# Designing a minibinder against guanylate kinase

The target was guanylate kinase from an unclassified Candidatus Dependentiae bacterium.

Target sequence: MKTGKIFIIAAPSGAGKTTVTNEAIKRMANKIDISKVITYTTRSPRQGEINGKDYHFISLKDFENKLKNNFFLETTKYSGEFYGSPASIINDLKLGKSFVIVTDLVGVKEYKKLLSNAILIWITVPSLDILKKRLIKRGDDKDKIEKRIELAIKELKEADKSRFFDYKIINNIFDQTVAELCKVIETNVD

Starting binder sequence: MSRQDLIERAFALLDRFRDRRVQDALLEIIIALRRPDRISEGQMREFERTLRRLEREARRRRRR

All structures and effects on binding described here were computed, not measured.

## The binder's loop and the flanks of the interface

Round 1 made the change D37G in the starting design, the first template. D37 sat in the binder's loop after helix 2 and had no lasting contact with the target. Predicted affinity was essentially unchanged, and the template stayed. Glycine made no lasting contact either, so this side chain probably mattered little.

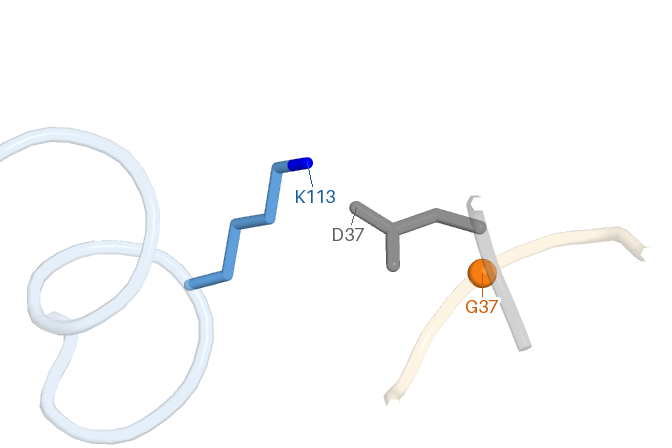
D37G near target K113, with the old side chain in gray, the new one in orange and target residues in blue. Each close-up shows one of several predicted models, with close polar atoms joined by dashes; some don't hold up in repeat predictions, and the text doesn't count them.

Round 2 tried D24F on binder helix 2, where the aspartate formed a salt bridge with target K77 and lay against target F82. The variant was expected to be a weaker binder. It could not be placed reliably on the target. Phenylalanine cannot pair with a lysine's charge as aspartate does, and its ring may have been too large for the space.

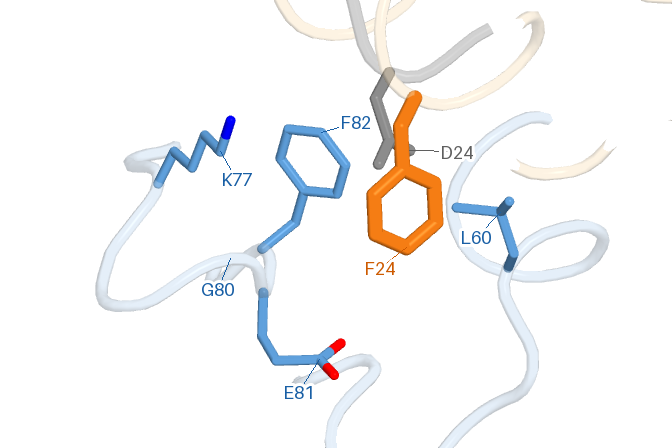
D24F with target L60, K77, G80, E81 and F82.

Round 3 turned to binder helix 1 with F11Y, at a ring that rested against target L67 and K68. Predicted affinity decreased, and no dependable binding mode emerged. Tyrosine adds only a hydroxyl, which suggests that this spot lacked room or a partner for a polar group.

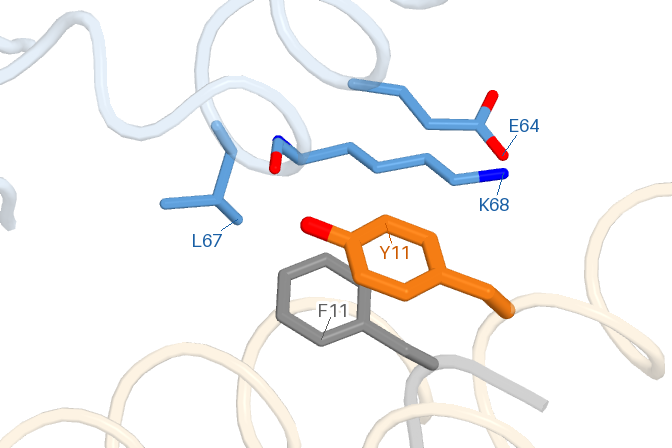
F11Y beside target E64, L67 and K68.

## The hydrophobic centre around target F82

Round 4 combined F11Y/L27A/I31V/R34Q. Besides the F11 contacts, this involved three residues of binder helix 2: L27 touched target L60, E64 and F82, I31 touched target T75 and F82, and R34 hydrogen-bonded to target N70 and the backbone of L67. The result was expected to be a weaker binder, and its position on the target was uncertain. Shortening these side chains could have cost packing and hydrogen bonds, but F11Y alone had already unsettled the complex, so the others could not be judged.

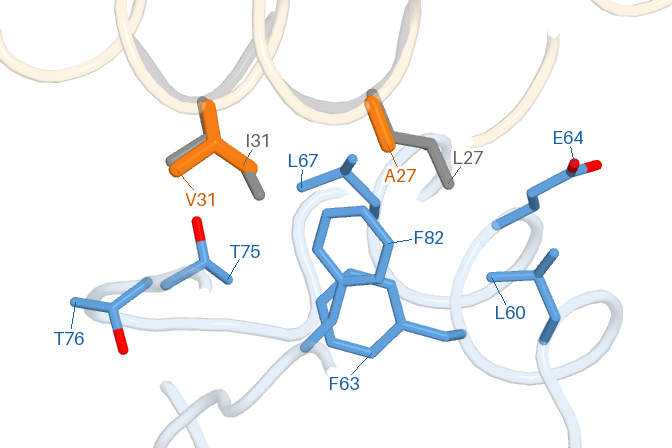
I31V and L27A, overlaid on the template's pose, with target L60, F63, E64, L67, T75, T76 and F82.

Round 5 tested L27Q alone, replacing the leucine that spanned target L60, E64 and F82. Predicted affinity fell, with no reliable placement of the binder. A polar amide between a leucine and a phenylalanine would probably shed water without finding hydrogen bonds in return.

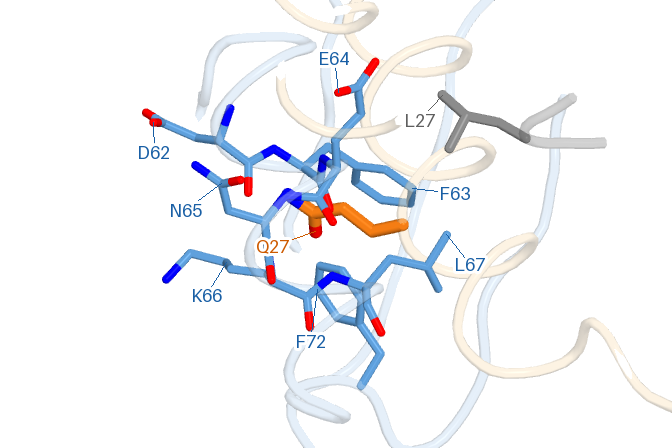
L27Q, overlaid on the template's pose, with target residues including F63, E64 and L67.

In round 6, I31Y replaced the binder isoleucine lying against target T75 and F82. This variant was expected to be a weaker binder, and it did not settle into a credible complex. The rigid ring and its hydroxyl may have fitted poorly between the target's helix and strands.

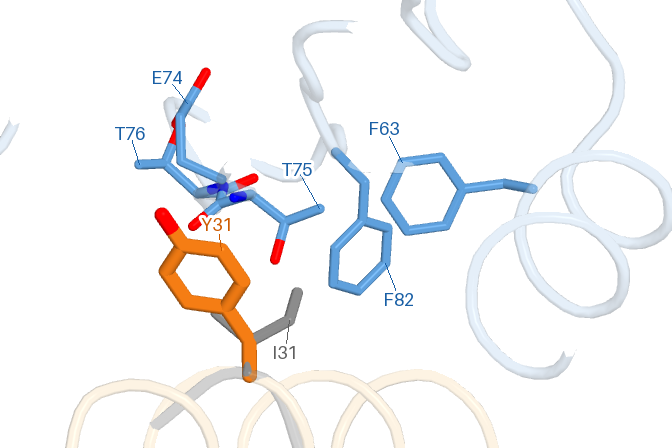
I31Y, overlaid on the template's pose, with target F63, E74, T75, T76 and F82.

Round 7 made I31M at the same contact with target T75 and F82. Predicted affinity increased greatly, and the variant became the template. Methionine kept both contacts and also reached target F63, L67 and T76. Its flexible, unbranched chain probably followed a recess that isoleucine could not fill and tyrosine could not fit.

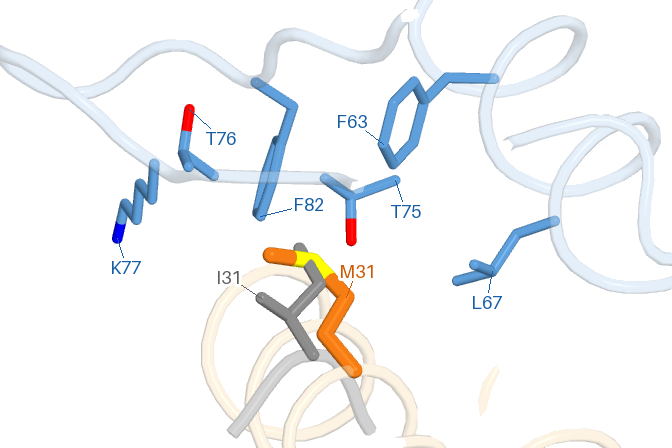
I31M among target F63, L67, T75, T76, K77 and F82.

## Along binder helix 2

Round 8 introduced Q23L, where the binder's glutamine only grazed target L60. The variant was expected to be a stronger binder and was adopted as the template. Leucine sat properly against L60, plausibly covering more of that hydrophobic side chain. Elsewhere, binder E28 lost contact with target F82, and binder R38 was no longer near the like charge of target K113.

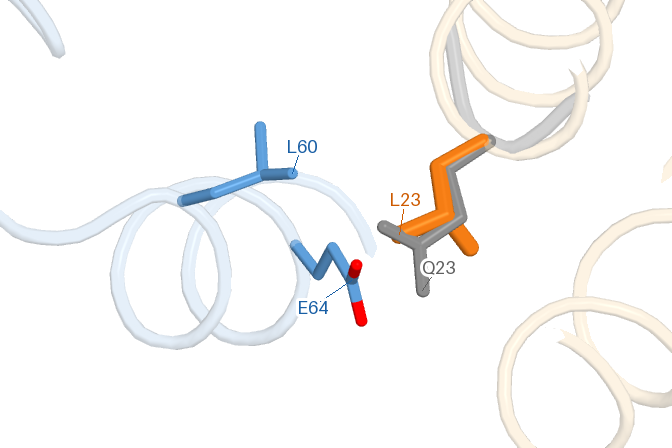
Q23L with target L60 and E64.

Round 9 tried D24A, at the aspartate that touched target K77 and F82 and formed a salt bridge with the lysine. Predicted affinity dropped sharply, so the template stayed. Alanine retained only the F82 contact. In this template, the interaction with K77 was apparently worth a good deal.

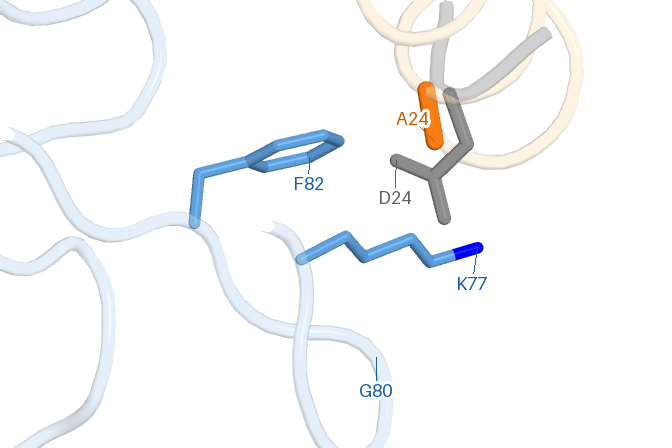
D24A with target K77, G80 and F82.

Round 10 made I30V, trimming a binder side chain that leaned on target L67. Predicted affinity held about level, and the change was not carried forward. Valine still reached L67, so the extra carbon of isoleucine seemed dispensable.

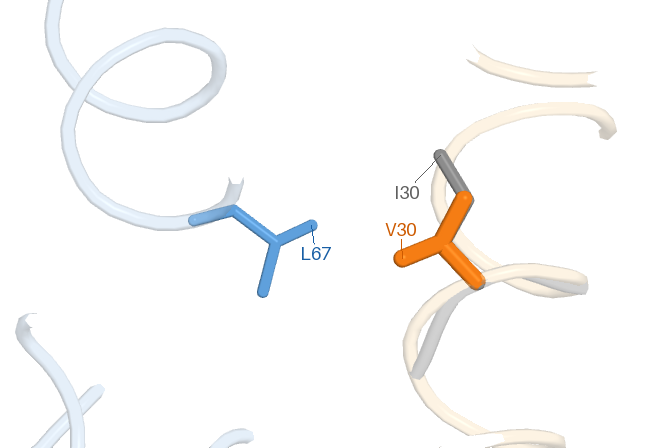
I30V against target L67.

Round 11 combined D15N/L27W/P36V/D37E. Binder D15 had a salt bridge with target K61, and L27 lay across target L60, E64 and F82. In the binder's loop, P36 touched target L114, while D37 had no stable partner. The variant was expected to be a much weaker binder.

It was modelled in a different pose, with W27 against target A179, E180 and K183. V36 lay along target R163 and F165 to K168, making a backbone hydrogen bond with D166, and neither N15 nor E37 held a contact. Tryptophan may have been too bulky for the original site, though no single change could be blamed.

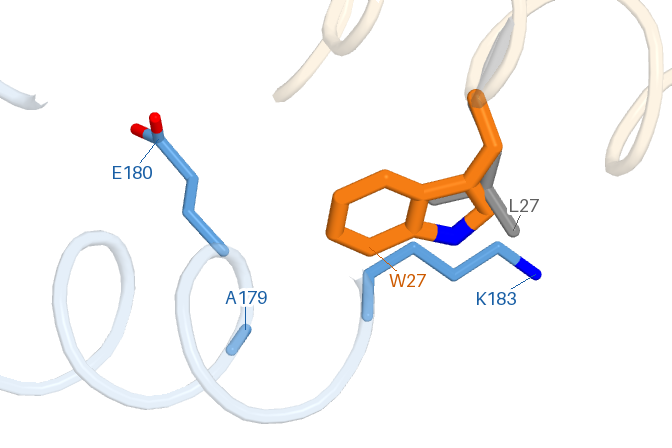
L27W with target A179, E180 and K183, the old binder overlaid on the new pose.

## The rim at target K61 and E64

Round 12 made L14K on binder helix 1, where leucine rested against target E64. Predicted affinity decreased substantially. The lysine kept that contact and formed a salt bridge with E64, but it also came close to the positive charge of target K61. Binder D15 lost its salt bridge with K61, and binder R20 lost both its salt bridge with target E81 and its hydrogen bond to the backbone of target G80. The new charge pair probably disturbed more than it supplied.

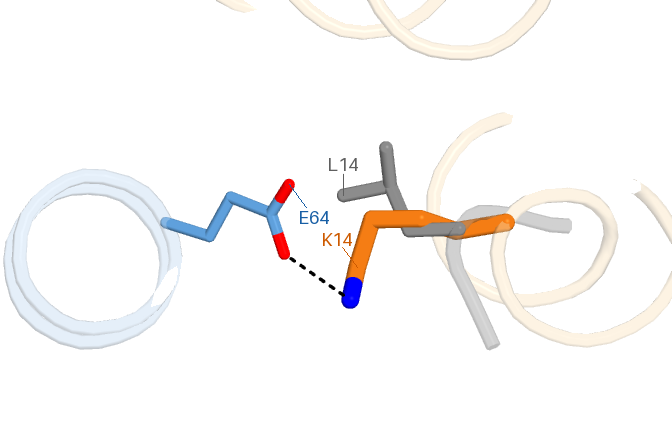
L14K next to target E64.

Round 13 tested L23R, at the binder leucine covering target L60. The variant was expected to bind about as well as the template, which was retained. Arginine exchanged the L60 contact for a salt bridge with target E64. Binder R20 lost its pairing with target E81, and binder L27 its contact with L60, so gains and losses appeared to cancel.

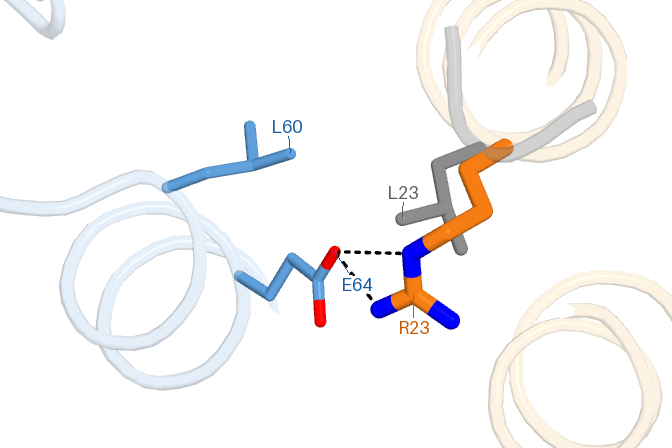
L23R with target L60 and E64.

## Both helices and the central patch

Round 14 combined Q4F/F11Y/M31I/I39L. Binder Q4 and I39 had no persistent target contacts, F11 touched target L67 and K68, and M31 reached target F63, L67, T75, T76 and F82. Predicted affinity fell steeply, and the binder had no trustworthy placement. Reversing the methionine gain and adding the previously unfavorable tyrosine were the likely causes, although neither was isolated here.

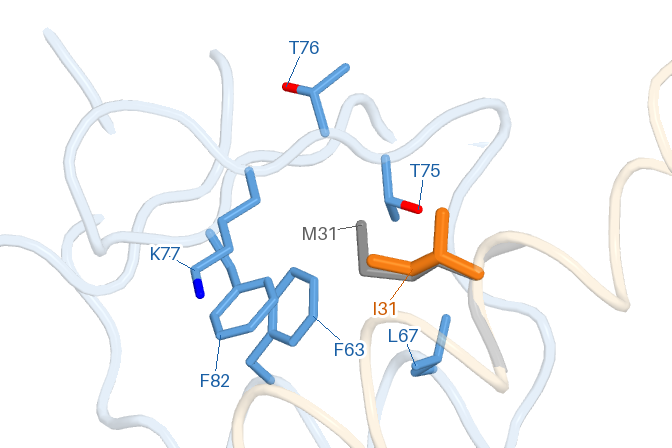
M31I, overlaid on the template's pose, with target F63, L67, T75, T76, K77 and F82.

Round 15 revisited D24F, now with M31 and L23 in the template. The aspartate still touched target K77 and F82 and paired with the lysine's charge. The variant was expected to be a far weaker binder, again without a well-defined complex. Better packing nearby apparently did not make room for a ring here.

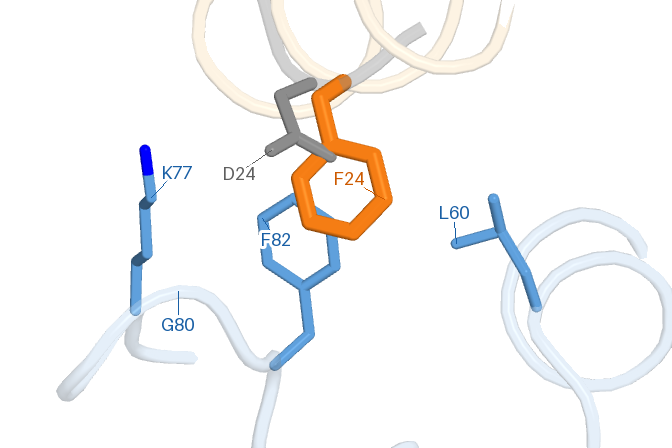
D24F with target L60, K77, G80 and F82.

Round 16 made L14A/R21D/D24A/L27I. In the template, L14 touched target E64, R21 had no lasting contact, D24 engaged target K77 and F82, and L27 spanned target L60, E64 and F82. Predicted affinity increased, and all four changes entered the template.

A14 still touched E64 and gained a hydrogen bond from its backbone to target K61. D21 had no stable partner, A24 touched only F82, and I27 added target F63 to the leucine's contacts. Binder L23 now reached K61 and binder E28 regained F82, while binder R20 lost its bond to target G80 and binder M31 lost F63.

D24A alone had been very costly, so its effect seemed to depend on the other changes or to be outweighed by them. Smaller side chains may have let the helices settle differently against the target, but the credit belonged to the set.

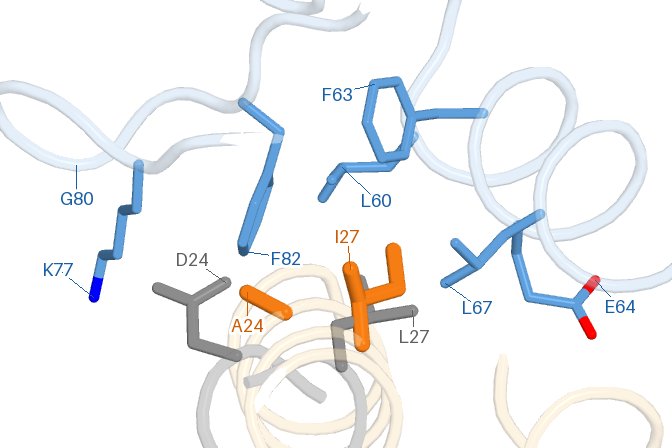
L27I and D24A with target L60, F63, E64, L67, K77, G80 and F82.

Round 17 tried A14V, at the binder alanine that touched target E64 and bonded through its backbone to target K61. The variant was expected to be a weaker binder. Valine kept the E64 contact, but the hydrogen bond disappeared, as did the contact between binder L23 and K61. The branched side chain probably held helix 1 a little farther from the target.

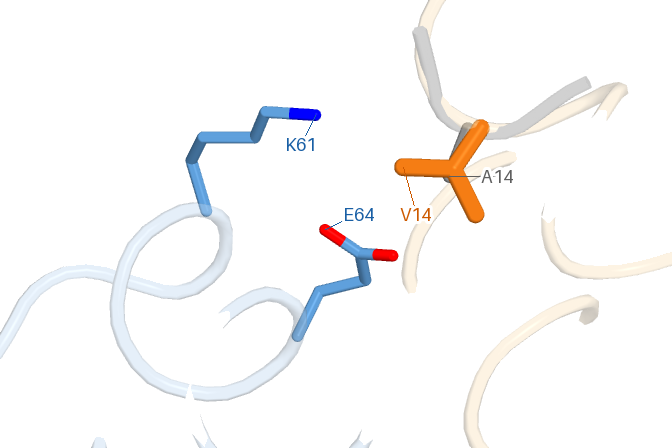
A14V with target K61 and E64.

Round 18 combined A14S/R20M/I27K/R34K. Binder A14 engaged target K61 and E64, while R20 touched target L60 and paired with target E81. I27 lay among target L60, F63, E64 and F82, and R34 hydrogen-bonded to target N70 and the backbone of L67. Predicted affinity decreased greatly, and no convincing complex formed. A lysine in the hydrophobic centre was a plausible cause, but replacing the two arginines or the alanine could also have contributed.

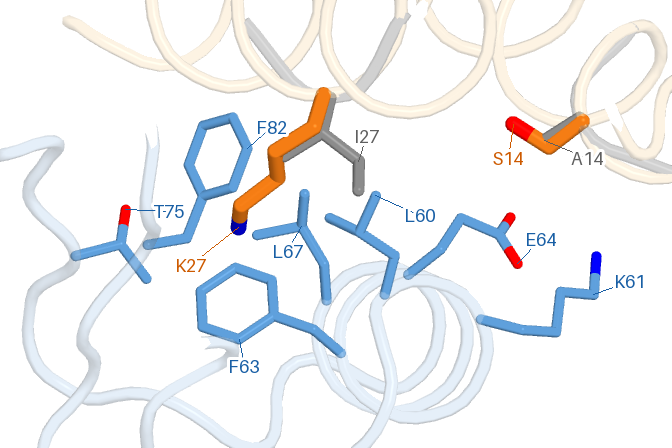
I27K and A14S, overlaid on the template's pose, with target L60, K61, F63, E64, L67, T75 and F82.

## What the target wants from a binder

The best design came from round 16 and carried L14A/R21D/Q23L/D24A/L27I/I31M. It had a confidently modelled interface and was expected to be a much stronger binder than the starting design.

Best binder sequence: MSRQDLIERAFALADRFRDRDVLAALIEIIMALRRPDRISEGQMREFERTLRRLEREARRRRRR

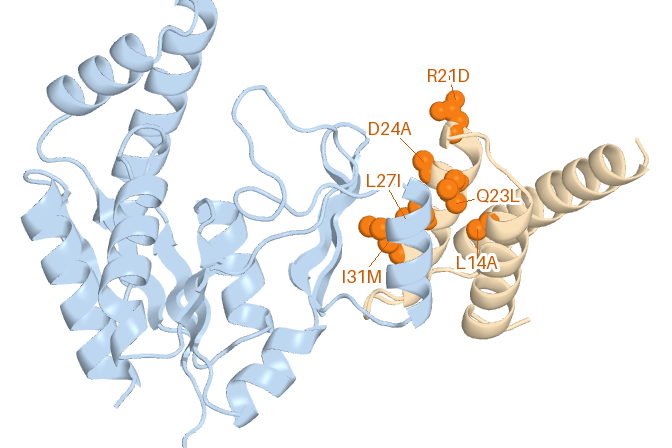
The whole final complex, with the target in pale blue, the binder in pale orange and side chains that differ from the start as orange spheres.

The predictions favored aliphatic side chains from binder helix 2 over the patch formed by target L60, F63, L67 and F82. Methionine at binder position 31, reaching toward target T75 and T76, gave the largest gain. Position 27 suited leucine or isoleucine, and position 30 accepted isoleucine or valine. At position 23, leucine against target L60 improved on glutamine, and arginine paired with target E64 did about as well as leucine.

On binder helix 1, the predictions favored phenylalanine at position 11 against target L67 and K68, and alanine over valine at position 14 beside target K61 and E64. The best design also kept salt bridges from binder D15, R20 and E28 to target K61, E81 and K77, respectively, along with the hydrogen bonds of binder R34, though none was tested alone. Binder position 24 favored aspartate unless alanine came with the other round 16 changes.

The predictions argued against tyrosine at binder positions 11 and 31, phenylalanine at 24, glutamine at 27 and lysine at 14. Tryptophan and lysine at 27 were also suspect, though seen only in combinations. Overall, close hydrophobic fit was favored over added bulk or new charge.